# Designing a minibinder against an FeS-binding protein

The target is an FeS-binding protein from Actinomycetota, possibly a single domain of it. Its binding site spans several β-strands, a helix and neighboring loops.

Target sequence: MHAHVEGAHPVASIRVRLTFPEDLVREPIVHRLSTEHDVVCNIRRADVRDRTGWVILEISGDADHLVDVRRWLEDTGVRVDDLEPYLL

The starting minibinder, 94 residues long: SKKYLYVAQAFKGNYGKLFFLREKEDGVFEGISGIISKKEIKKLSPEIKKILKESSKVFAENGLAALVSPELKKIMEKNQDILMDFLNELLANQ

Co-folded model of the target and the binder:
């Protein structure tokens, strides 16, 4: 009954919408996030048109690391909007 | 018009993240993701490995714009049956 408790380092999850301005839509930001950071990314939706795009990501990992990842994303210049965890 | 299943991988250490994206409308995609180990990748058919390598290169070079590129669309269009079978096998092996 308590076999599902993860030790002292629970995995946290955030759901975000990333909006890419024209100069960033060709930058491999999701690829870099997936390969360069200690998180698991799930692409839930993407809308890519002419000169812009957005993606809804679910990002999982240590809570402290997710704070750093969010800062990293903002530093790239993409718009980061928090979404409710149950948006499907 | 026809809407295709897209796949790419991002690789880190001993595992890869597979991103399966289904086009719902022109330019609008829904995604399913899976985790695959390096050992499982090595066991994939040469045909699937080639598709993953080619598609992932387009994504790595072009970010989200890959999803509207003619190059990626041709790769995915050509391989739909194989990709659907691969997705179904991956989901069944949880």
């Amino acid at each position: 009954m308590h076999a599902h408790v993860e030790g002292a380092h629970p995995v946290a999850s955030i759901r975000v919408r990333l909006t890419f301005p024209e100069d960033l839509v060709r930058e491999p930001i999701v690829h870099r996030l997936s390969t360069e950071h200690d998180v698991v990314c799930n692409i839930r939706r993407a809308d890519v048109r002419d000169r812009t795009g957005w993606v809804i990501l679910e990002i999982s990992g240590d809570a402290d690391h997710l704070v750093d990842v969010r800062r990293w994303l903002e530093d790239t210049g993409v718009r980061v909007d928090d979404l409710e965890p149950y948006l499907l | 018009s026809k809407k295709y299943l897209y796949v790419a991988q991002a690789f880190k250490g001993n595992y890869g993240k597979l991103f399966f994206l289904r086009e719902k409308e022109d330019g609008v995609f829904e995604g399913i993701s899976g985790i695959i180990s390096k050992k499982e990748i090595k066991k994939l058919s040469p045909e699937i490995k080639k598709i993953l390598k080619e598609s992932s290169k387009v994504f790595a070079e072009n970010g989200l714009a890959a999803l509207v590129s003619p190059e990626l669309k041709k790769i995915m269009e050509k391989n739909q049956d194989i990709l659907m079978d691969f997705l179904n096998e991956l989901l069944a092996n949880q």

Nothing here is measured in a lab: all structures and effects are computed predictions. Each mutant is made from, and compared with, the best design so far, called the working design. Changes are always in the binder.

## The pairing strand and the helices

The first mutant is Ala10→Pro/Phe29→His. Ala10, in strand 1, grazes target Ser34, while Phe29, in strand 3, rests on target Ala46 and pairs with its backbone. No appreciable effect on affinity is expected, and the starting design stays. His29 keeps the backbone hydrogen bond but loses the packing, while Pro10 meets target Thr35. Small gains and losses may cancel.

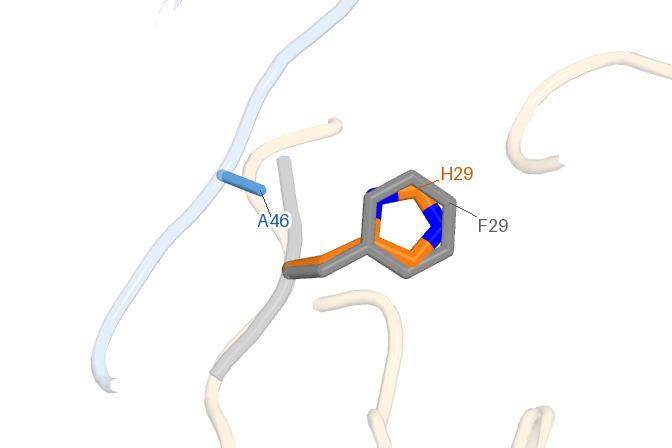
Phe29→His beside target Ala46, with the old side chain gray, the new one orange and target residues blue. Throughout, dashed lines are the polar contacts of just the one model drawn; the text goes by what most predictions agree on, which may be fewer bonds.

In Val28→Ile/Gly63→Trp, the valine lightly touches the target strand around Asp47, and the loop glycine bonds to the backbone of target Arg26. With these changes, the binder is predicted to bind far less tightly, and they are dropped. No reliable bound structure emerges. The loop may need glycine's small size or flexibility, though either change could contribute.

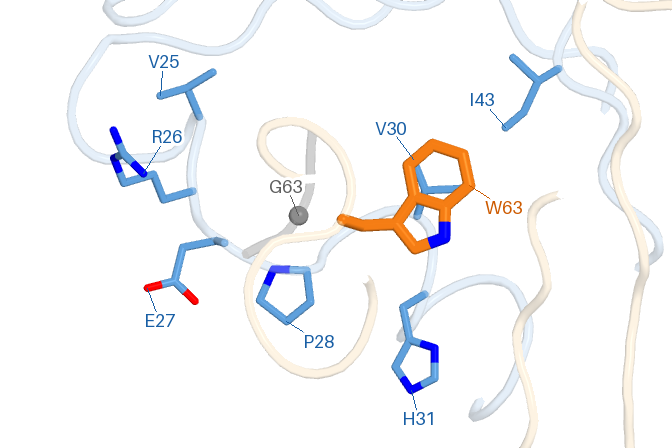
Gly63→Trp with target Val25 to Pro28, Val30, His31 and Ile43.

Ile35→Thr/Leu67→Val alters a strand 3 residue with no steady target contact and a helix 3 leucine lying against target Val48. Taken together, the changes appear to disfavor predicted binding, and neither is kept. Val67 still reaches Val48, but binder Phe29 loses its packing on target Ala46. The smaller side chains may support the binding face less well.

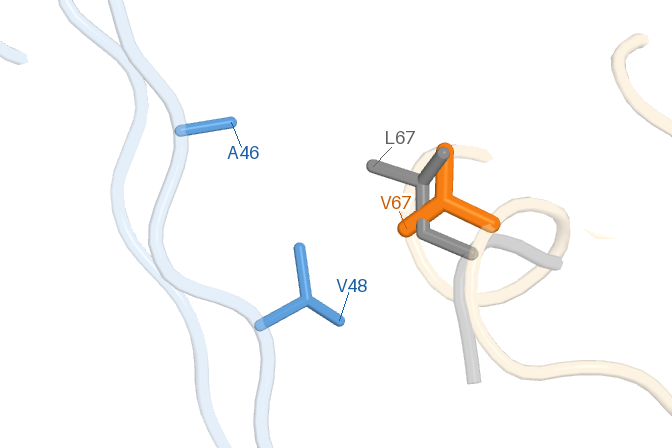
Leu67→Val near target Ala46 and Val48.

Ser33→Ala/Leu67→Val shortens the same leucine and removes a strand 3 hydroxyl at the edge of target Asn42. The expected effect on affinity is strongly detrimental, so the working design stands. The binder can no longer be placed with confidence. Both mutants containing Val67 fare worse, which casts suspicion on it, and the larger loss here hints that the serine matters too.

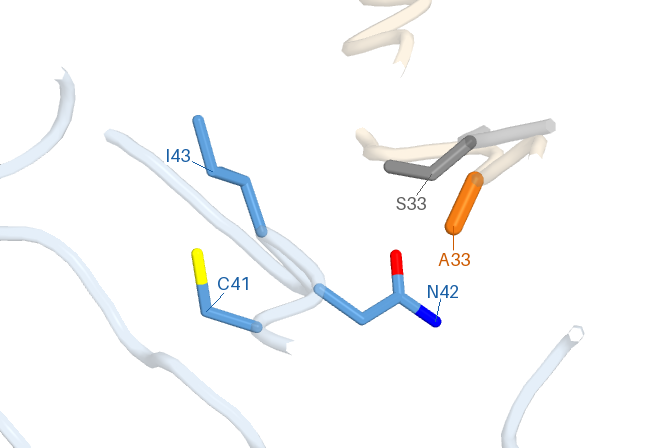
Ser33→Ala beside target Cys41, Asn42 and Ile43.

In Lys17→Leu/Gly63→Lys, the strand 2 lysine lies against target Val40, and the glycine has its backbone bond to target Arg26. With this pair, modelled binding is much weaker, and neither is retained. There is no dependable complex to inspect. Replacing Gly63 again accompanies a loss, although its share cannot be separated from that of Leu17.

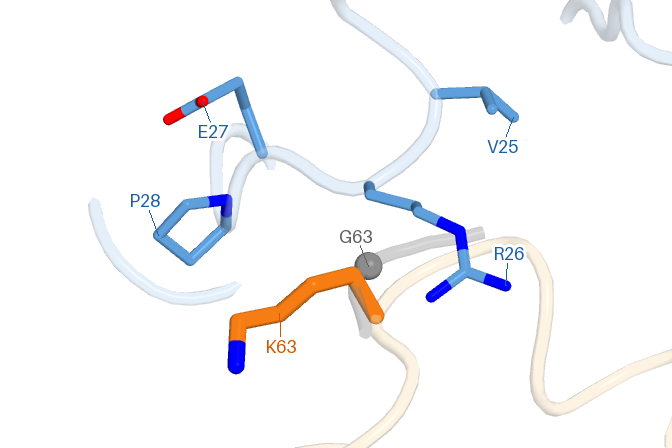
Gly63→Lys beside target Val25, Arg26, Glu27 and Pro28.

Leu64→Lys changes a helix 3 residue that nestles among target Phe20, Val25, Val48, Gly53 and Trp54 and bonds to the Val25 backbone. Taken on its own, it is predicted to disfavor binding strongly, so leucine stays. The mutant has no trustworthy bound arrangement. The likely reason is the cost of taking a charged group out of water and into a hydrophobic pocket.

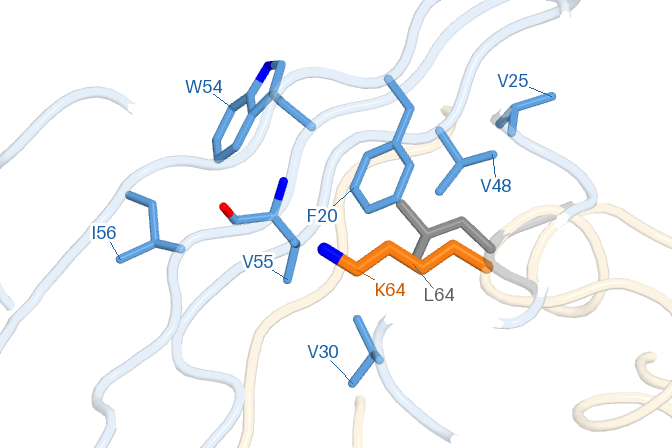
Leu64→Lys, laid onto the earlier design's pose, among target Phe20, Val25, Val30, Val48 and Trp54 to Ile56.

## The face of the binder's sheet

Phe29→Tyr adds a hydroxyl to the ring resting on target Ala46. The computed effect on affinity is detrimental, and phenylalanine is retained. Tyr29 keeps both the packing and the backbone bond, so the contacts do not explain the loss. Possibly the hydroxyl is poorly accommodated.

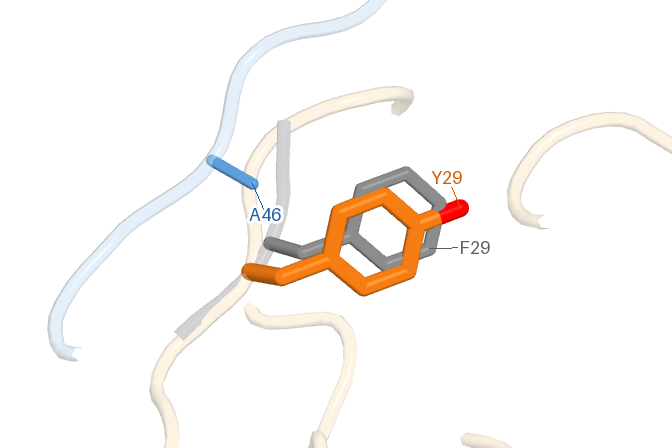
Phe29→Tyr beside target Ala46.

Next door, Val28→Ser replaces a side chain that only brushes target Arg45, Ala46, Asp47 and Arg49. With it, the binder is predicted to bind more tightly, and this mutant becomes the working design. Ser28 settles against Asp47 and binder Lys24 meets Arg45, although the backbone bond from binder Gly27 to target Val48 is lost. A small polar residue plausibly suits this charged surface better than valine.

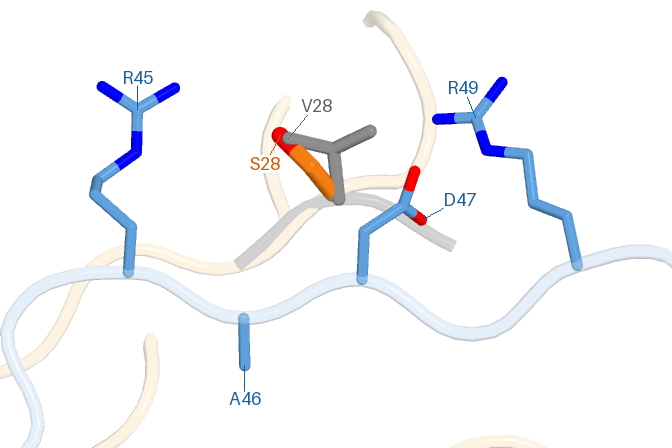
Val28→Ser with target Arg45, Ala46, Asp47 and Arg49.

In Gln9→Ala/Lys17→Gln, Gln9 has no steady partner on the target, while Lys17 touches target Val40 and now hydrogen-bonds to target Asn42. Taken together, the changes appear to favor predicted binding, and both are carried forward. Gln17 stays against Val40 and bonds to the backbone of target Ser34, Val39 and Cys41, while Ala9 just grazes target His31. Binder Ser33 gains a bond to the target Ile43 backbone, and binder Ile35 reaches Val40. An amide, which both donates and accepts hydrogen bonds, may suit this exposed backbone, but neither change is tested alone.

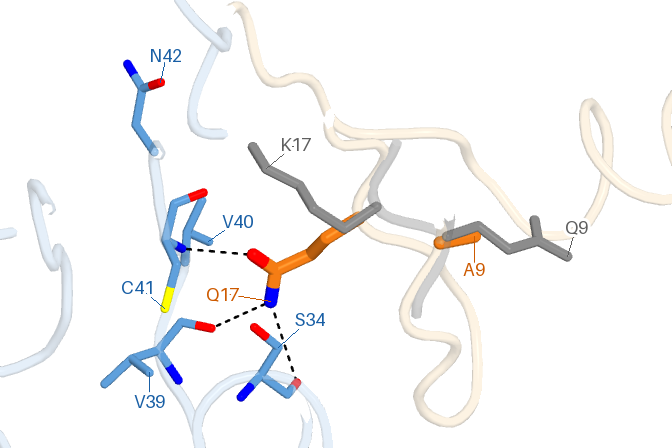
Lys17→Gln and Gln9→Ala with target Ser34 and Val39 to Asn42.

Ile35→Val/Val68→Ile trims the side chain on target Val40 and enlarges one on target Val48. Little effect on affinity is expected, and the pair is not adopted. Both contacts persist, and binder Gln94 meets target Met1. These positions seem to tolerate modest exchanges between hydrophobic residues.

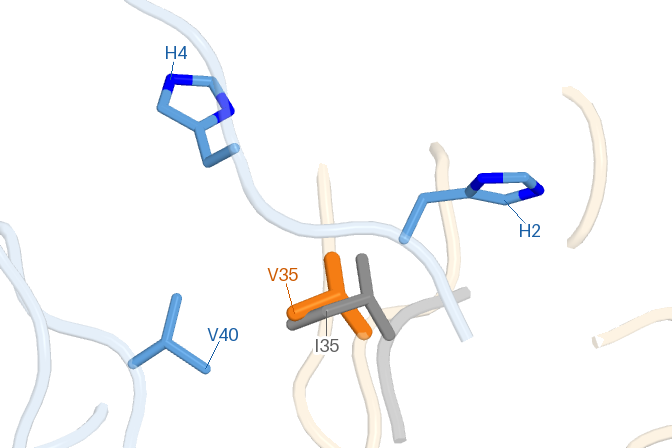
Ile35→Val near target His2, His4 and Val40.

Ala8→Leu/Lys12→Ser lies in strand 1. Ala8 makes no lasting target contact, while Lys12 touches target Thr35 and bonds to the target His37 backbone. With both changes, modelled binding is tighter, and they join the working design. Ser12 keeps only the Thr35 contact, and Leu8 has no steady partner on the target. Elsewhere, binder Ala10 meets target His31, and binder Phe59 meets target Val30 and His31. Binder Gly63 loses its backbone bond, and binder Leu67 leaves target Val48. The binder may settle differently against the target helix, through either change or both.

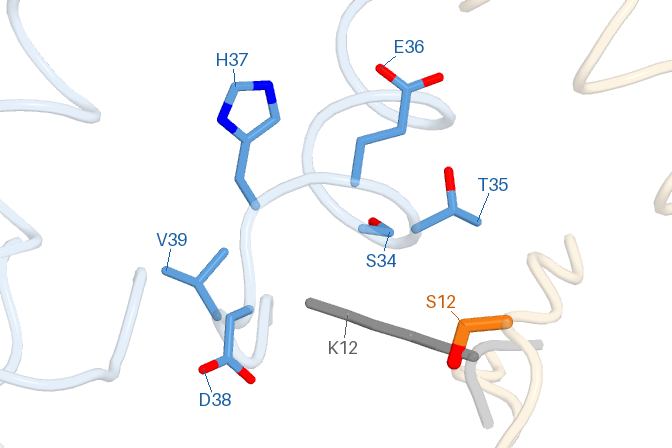
Lys12→Ser beside target Ser34 to Val39.

## The loops and the rim of the sheet

Ile35→Val/Gly63→Trp revisits the isoleucine on target Val40 and the glycine, which now only skims target Val25 to Pro28. As a pair, these changes are predicted to disfavor binding and are set aside. Val35 holds its contact, but Trp63 hardly reaches target Arg26. Binder Leu64 loses target Trp54, and binder Ala65 loses its contacts with Val25 and Arg26. Since Val35 is tolerated in an earlier pair, the likelier cause is tryptophan disturbing the start of helix 3.

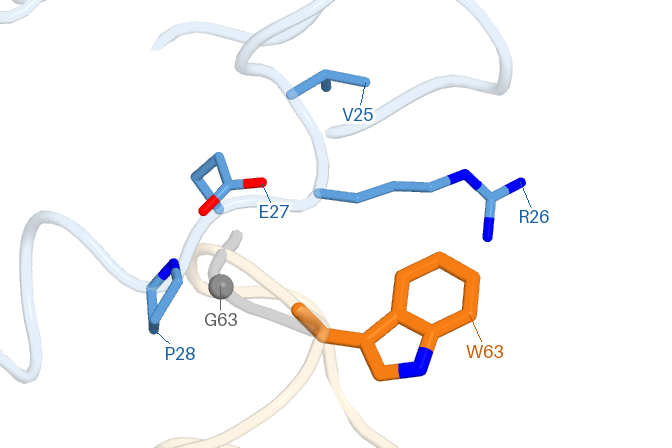
Gly63→Trp beside target Val25 to Pro28.

In Phe19→Tyr/Glu30→Leu, the strand 2 ring covers target Cys41 and Ile43, and the glutamate brushes target Arg44 and Arg45. With these changes, the binder is expected to bind about as tightly, and the working design stands. Tyr19 keeps the packing and adds a hydrogen bond to target Ser34, while Leu30 remains peripheral. The new bond may only repay the cost of removing water from the hydroxyl.

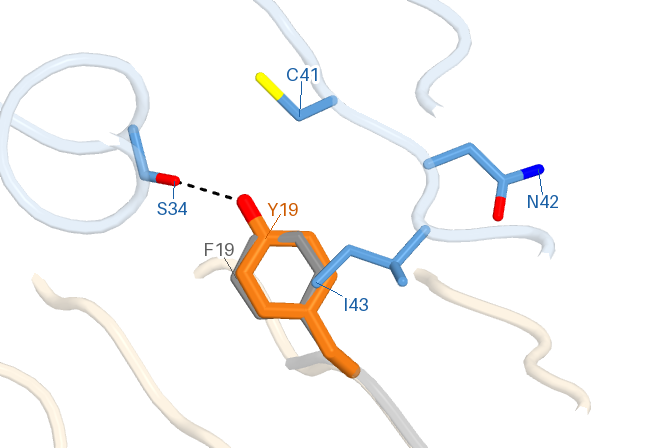
Phe19→Tyr with target Ser34, Cys41, Asn42 and Ile43.

Asn62→Leu changes a helix 2 residue that by now only grazes target Val25, Arg26 and Glu27. Taken on its own, it appears neutral for predicted binding and is not kept. Leucine makes the same glancing contacts, probably burying too little surface to matter.

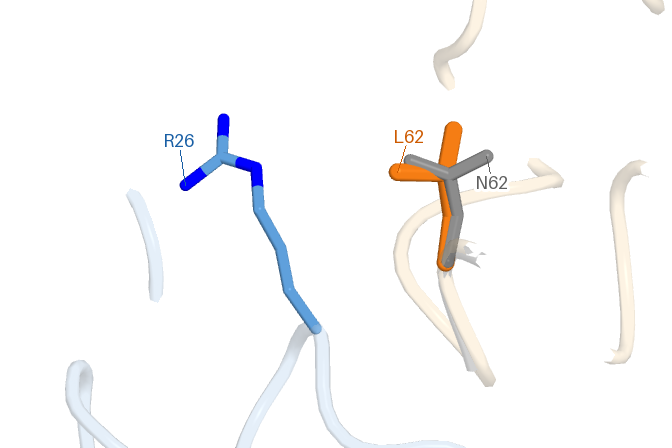
Asn62→Leu near target Arg26.

Asp26→Tyr alters a loop residue whose backbone bonds to target Arg49. Essentially no effect on affinity is expected, so aspartate stays. The bond survives, as it needs no particular side chain. Binder Gly27 and Leu67 regain target Val48, while binder Ser28 and Phe29 lose their packing, perhaps an even trade.

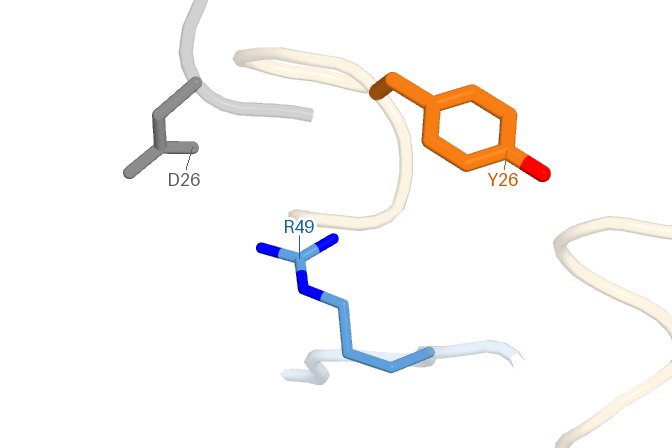
Asp26→Tyr near target Arg49, with the old binder laid onto the new pose.

Ser28→Thr/Glu30→Lys changes the serine on target Asp47 and the glutamate near target Arg44 and Arg45. With this pair, computed binding is about as tight, and neither is adopted. Thr28 keeps Asp47 and hydrogen-bonds to Arg45, which Lys30 also lies against. Repulsion between lysine and arginine may offset the added contacts.

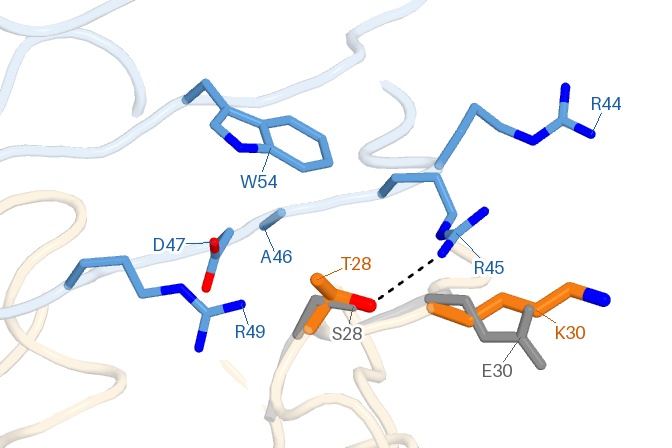
Ser28→Thr and Glu30→Lys with target Arg44 to Asp47, Arg49 and Trp54.

## The whole interface

The best design overall carries Ala8→Leu/Gln9→Ala/Lys12→Ser/Lys17→Gln/Val28→Ser. It is predicted to bind far better than the starting design, with a confidently modelled interface.

Final sequence: SKKYLYVLAAFSGNYGQLFFLREKEDGSFEGISGIISKKEIKKLSPEIKKILKESSKVFAENGLAALVSPELKKIMEKNQDILMDFLNELLANQ

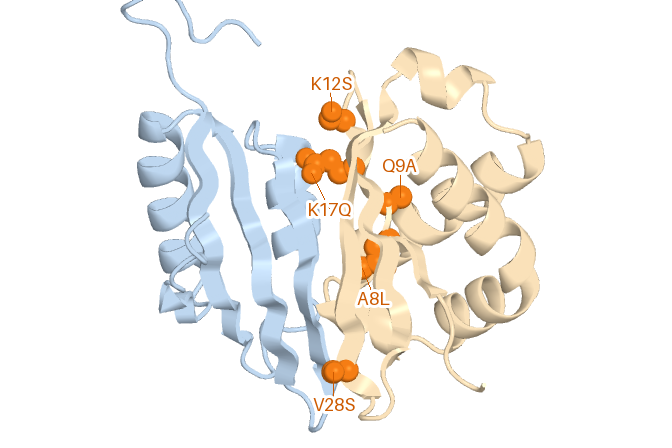
The final complex, with the target pale blue, the binder pale orange and side chains that differ from the start as orange spheres.

The predictions favor a binder that combines backbone pairing with hydrophobic packing. Binder residues 29 and 31 pair with target Ala46 and Arg44, and binder residues 64 and 65 bond to the backbone of target Val25. Binder Leu64 fills the pocket around target Phe20, Val48 and Trp54. An aromatic ring at binder position 19 covers target Cys41 and Ile43, and either valine or isoleucine seems to serve at 35 and 68.

Around this core, the predictions favor a small polar residue at binder position 28, facing target Asp47. They also favor glutamine at 17 against exposed target backbone, together with alanine at 9, and serine at 12 together with leucine at 8. Binder positions 26, 30 and 62 appear tolerant of the changes tried.

The predictions argue against lysine at 64 and tyrosine at 29. Less directly, because the evidence comes from paired changes, they favor keeping the binder's Ser33 and Leu67 and avoiding large side chains in place of Gly63.